Biochemist: The target is NADH:ubiquinone oxidoreductase intermediate-associated protein 30 domain-containing protein, possibly just one domain of it, and its partner is a 64-residue minibinder.

Target sequence: MKIHNIASVVAVSLLLPSGFVSANQSWYIVNDSVMGGLSTSQVYEKDDALVFSGTVSLENNGGFASVRTAINTNEQAANQISLRVKGDGQTYQLRLRTTQYLDGPAYTTSFKTTKDEWHLVNFTPSDFSLTFRGRILEQNPNFYFKDIRQLGIMIAKKQQGDFKLEINQIAFNNS

Starting binder: MREAHKEFVKEYPEIVEESKDASDLAEKAVKFLKENGLYEKFSDEELVEIFESLIKIMEERNSR

Where is the site?

Structural biologist: Mostly on target strands and loops, around T98 to Y107 and L130 to N142, plus helical D147. Residues numbered above 64 always belong to the target. All structures and binding effects here are computed estimates, untested by experiment.

Biochemist: The first trial is D21L. What happens?

Structural biologist: D21L is predicted to weaken binding. The binder's loop aspartate hydrogen-bonds to and rests against target T98, despite the nearby negative charge of D147. Leucine yields no reliable pose, so losing the polar contact may cost more than relieving the repulsion gains.

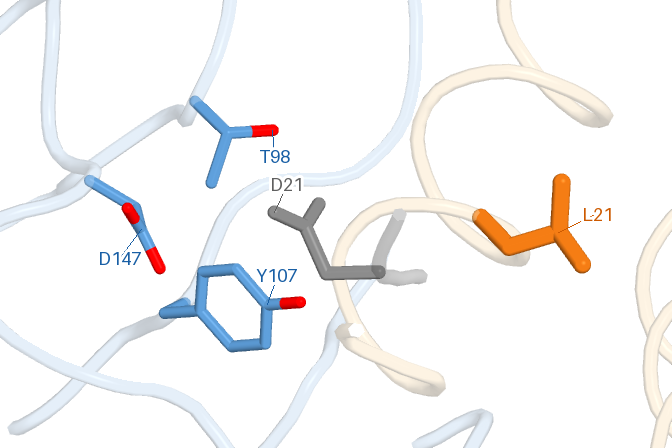
D21L near target T98, Y107 and D147, with the old side chain gray, the new one orange and target residues blue. These views use one predicted model apiece and draw its polar contacts as dashes; the description keeps to bonds found in a majority of the models.

Biochemist: What about V48K, in binder helix 4?

Structural biologist: It underperforms the starting design in silico. Valine lies against target R135 and L137, whereas with lysine the complex cannot be modeled confidently. A positive charge probably sits poorly between an arginine and a greasy leucine.

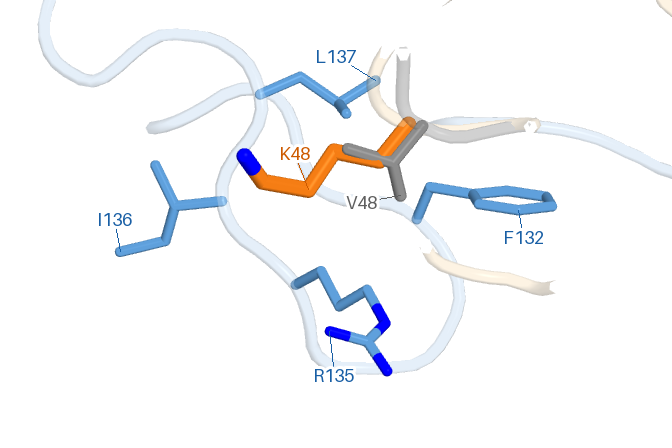
V48K beside target F132, R135, I136 and L137.

Biochemist: And E52Y, a turn along that helix?

Structural biologist: Predicted binding is essentially unchanged. Glutamate grazes target I136 and L137, and tyrosine only brushes L137, so the ring finds little to hold. Binder Y39 also loses its contacts with D103. The starting design remains the running best.

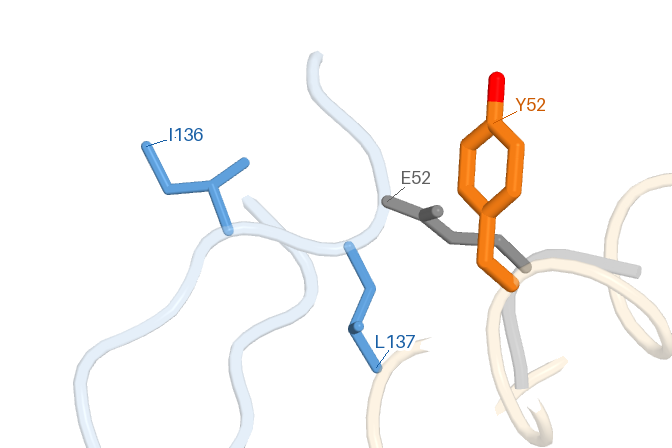
E52Y with target I136 and L137.

Biochemist: How does L47V fare?

Structural biologist: This replacement is predicted to diminish binding. Leucine reaches from helix 4 to the ring of target F132, and valine gives no dependable pose. It is equally nonpolar but may be too short.

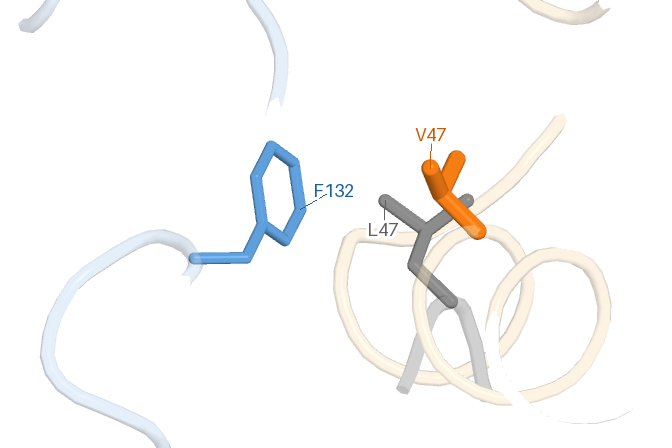
L47V next to target F132.

Biochemist: What does S23D do in helix 3?

Structural biologist: It is predicted to weaken binding. Serine nestles against target T98 and Y107, hydrogen-bonding to the side chain and backbone of T98, while its own backbone bonds to Y107. Aspartate leaves the placement uncertain, perhaps because it is larger and cannot donate a hydrogen bond as the hydroxyl does.

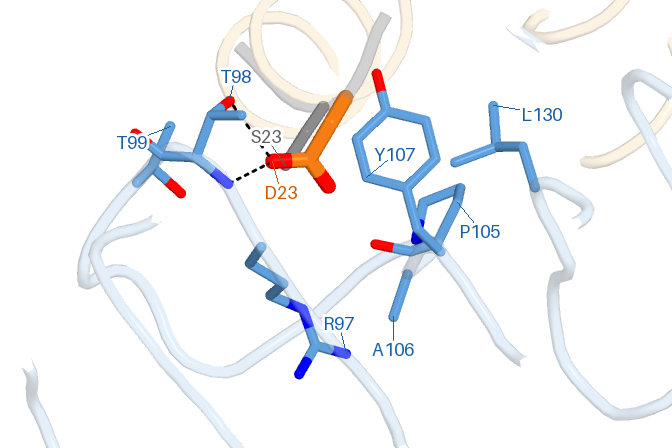
S23D among target R97, T98, T99, P105, Y107 and L130.

Biochemist: What comes of A26W together with Y39K?

Structural biologist: The pair underperforms heavily in silico, and no convincing pose emerges. Binder A26 sits against target P105, where tryptophan may not fit. Y39, in a binder loop, leans on D103 and hydrogen-bonds to it and R133, where lysine could be repelled by the arginine. Either replacement might be responsible.

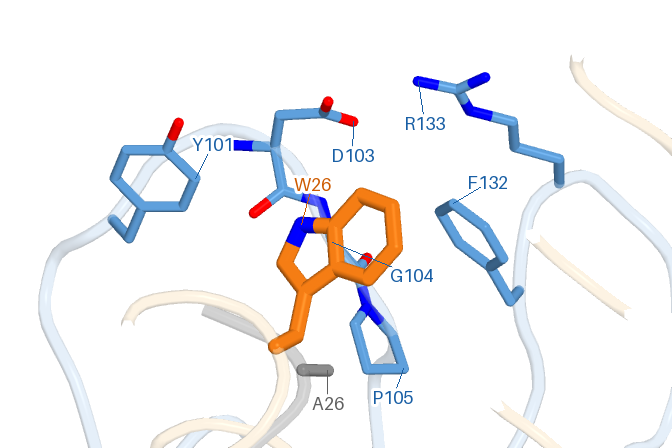
A26W with target Y101, D103, G104, P105, F132 and R133.

Biochemist: And F51G?

Structural biologist: Binding is predicted to weaken sharply. This helix 4 ring spans target P105, F132 and L137, a nonpolar patch well suited to phenylalanine. Glycine, which gives no trustworthy pose, presumably leaves a cavity and may loosen the helix too.

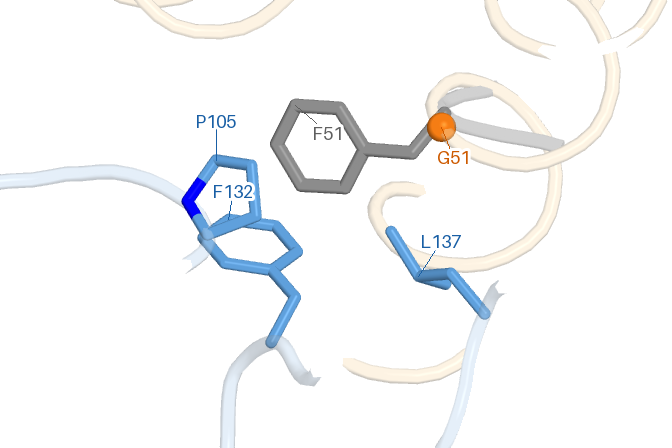
F51G facing target P105, F132 and L137.

Biochemist: What is the outcome for E45Q?

Structural biologist: E45Q is predicted to boost binding and becomes the running best. The helix 4 glutamate hardly reaches target R135, but glutamine hydrogen-bonds to it. That bond plausibly helps, although binder S23 stops packing against T98, and K31 against Y101. An opposite charge is evidently not always arginine's preferred partner in these models.

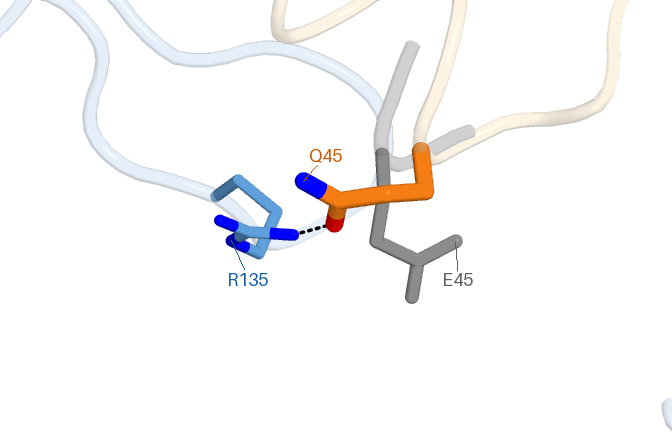
E45Q beside target R135.

Biochemist: With Q45 in place, how do D24P and F51Y do together?

Structural biologist: They are predicted to diminish binding greatly, leaving the pose unresolved. Binder D24 only skims target T98 and T99, but proline could distort helix 3. Tyrosine adds a hydroxyl where F51 meets nonpolar P105, F132 and L137. The two effects cannot be separated.

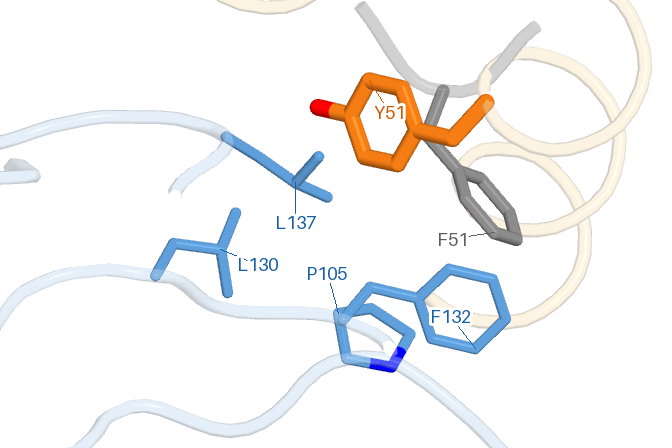
F51Y with target P105, L130, F132 and L137.

Biochemist: What about A22L, in helix 3?

Structural biologist: It outperforms the running best by a wide margin in silico and takes its place. Alanine offers just a backbone hydrogen bond to target Y107. Leucine instead fits against Y107, L130 and E138, probably burying more nonpolar surface. Binder S23 and K31 recover their packing and Y39 meets F132, while D21 loses a hydrogen bond to Y107.

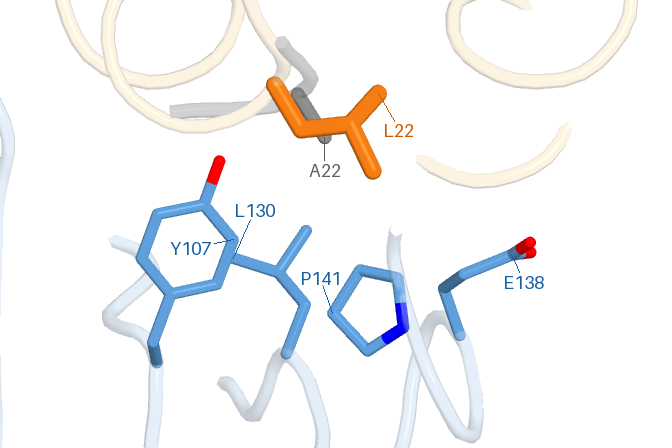
A22L among target Y107, L130, E138 and P141.

Biochemist: On the design carrying L22 and Q45, what does S23P do?

Structural biologist: It is predicted to weaken binding severely, with no credible pose. Proline has neither the hydroxyl that serine offers target T98 nor a backbone NH to donate, so the hydrogen bonding around T98 and Y107 probably unravels.

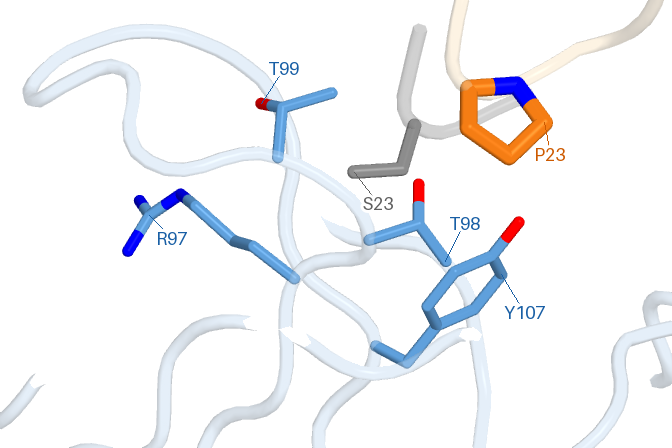
S23P near target R97, T98, T99 and Y107.

Biochemist: And S23Q?

Structural biologist: Glutamine underperforms badly in silico. It touches target R97, T98 and Y107 and hydrogen-bonds to the backbone of P105, but serine's hydrogen bonds are gone. Binder D44 gains packing on R133, yet D21, L22 and V30 come away from T98, Y107 and Y101, respectively. As with aspartate and proline, the spot seems to favor serine's compact hydroxyl.

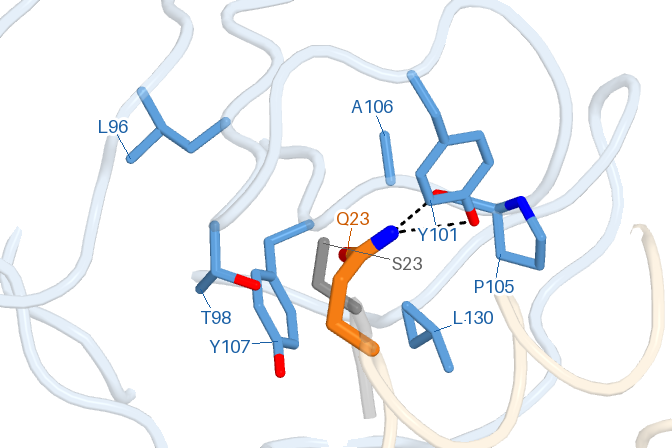
S23Q surrounded by target L96, T98, Y101, P105, Y107 and L130.

Biochemist: What if S23P comes with E27D?

Structural biologist: The combination is predicted to diminish binding steeply. Proline now meets target F143 in place of T98 and Y107. Binder E27 hydrogen-bonds to T99 and lies against T99 and Y101, whereas the shorter aspartate bonds to T98, which D21 abandons. New contacts, including L22 with P141, suggest a shifted fit. S23P alone already fares very poorly, so aspartate's share is unclear.

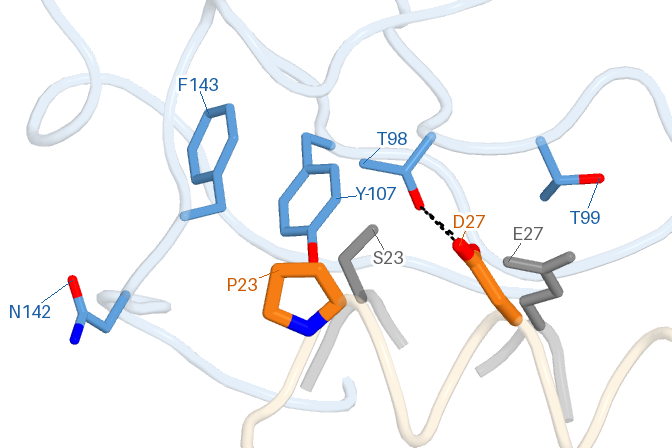
S23P and E27D, with the old binder laid onto the new pose, near target T98, T99, Y107, N142 and F143.

Biochemist: How does I55V turn out, in helix 4?

Structural biologist: It is predicted to weaken binding substantially. Isoleucine touches target L137 and E138, but valine keeps only E138, and binder Y39 slips off F132. The missing carbon appears to matter for covering L137.

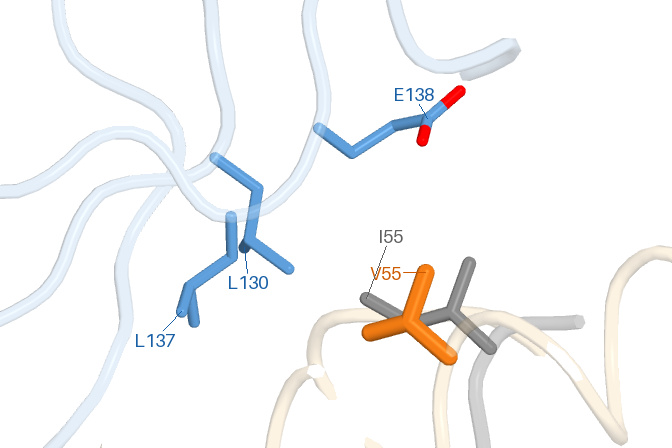
I55V with target L130, L137 and E138.

Biochemist: And F51M?

Structural biologist: Methionine underperforms markedly in silico and produces no well-defined pose. It is hydrophobic, but its flexible chain probably cannot cover target P105, F132 and L137 as the flat ring does. Together with glycine, this suggests that the patch needs both bulk and shape.

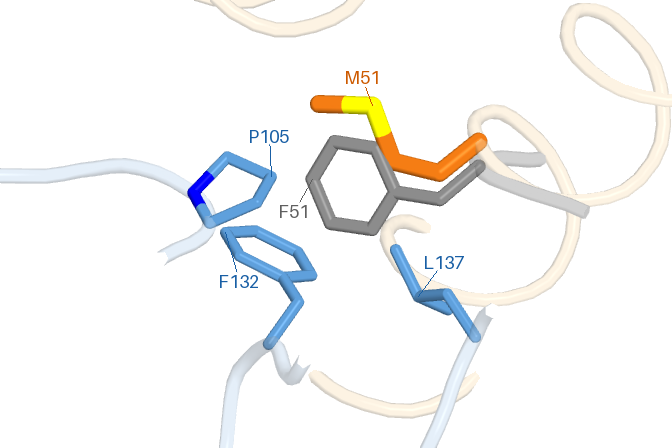
F51M facing target P105, F132 and L137.

Biochemist: What happens with Y39F plus E52K?

Structural biologist: Together they are predicted to strengthen binding, and both enter the running best. Phenylalanine gives up tyrosine's hydrogen bonds to target D103 and R133 but stays against D103 and F132. Lysine lies along L137, which glutamate only grazes, presumably using its hydrocarbon stem. Binder L22 trades E138 for P141, K34 packs against Y101 and D44 against R133, while D21 leaves T98. Neither replacement can be credited alone.

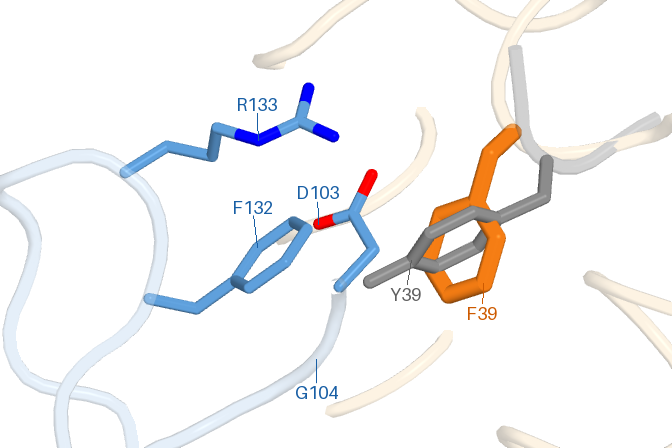
Y39F, with the old binder laid onto the new pose, beside target D103, G104, F132 and R133.

Biochemist: What does I57L do to that design?

Structural biologist: It is predicted to diminish binding strongly. Neither side chain at this helix 4 position touches the target consistently, and binder S23 even gains a hydrogen bond to Y107, while E27 meets T99. The contacts do not explain the loss, though packing within the binder might.

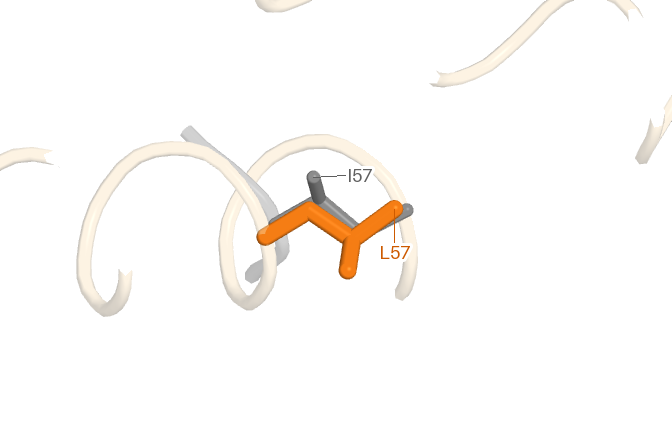
I57L, with no target residue close enough to be drawn.

Biochemist: Which design is best overall?

Structural biologist: The one carrying A22L, Y39F, E45Q and E52K. It far outperforms the start in silico, with a confidently modeled interface.

Final binder: MREAHKEFVKEYPEIVEESKDLSDLAEKAVKFLKENGLFEKFSDQELVEIFKSLIKIMEERNSR

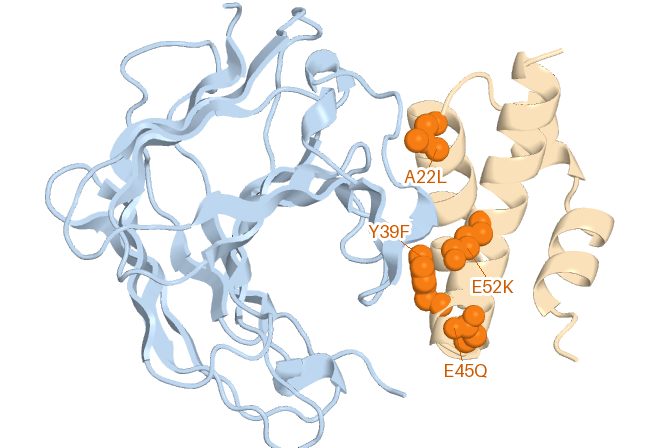
The final complex, with the target pale blue, the binder pale orange and side chains that differ from the start as orange spheres.

Biochemist: So what does this target want from a binder?

Structural biologist: The predictions favor a closely fitted nonpolar core. Binder F51 covers target P105, F132 and L137, flanked by L47 on F132 and by V48 and I55 on L137. Leucine at 22 adds a hydrophobic anchor against Y107, L130 and P141. Position 23 prefers serine, which ends up against T98 and D147.

Around the edge, binder V30, K31 and K34 rest on target Y101, D44 forms a salt bridge with R133, and Q45 hydrogen-bonds to R135. F39 and K52 are favored as a pair. Binder E59 remains near the like charge of E138, with no alternative tried.

The models argue against shortening L47 or I55, giving up the ring at 51, putting lysine at 48, or using larger or rigid residues at 23. They also disfavor leucine at 21 and even at 57, so a conservative replacement without steady target contacts still calls for caution.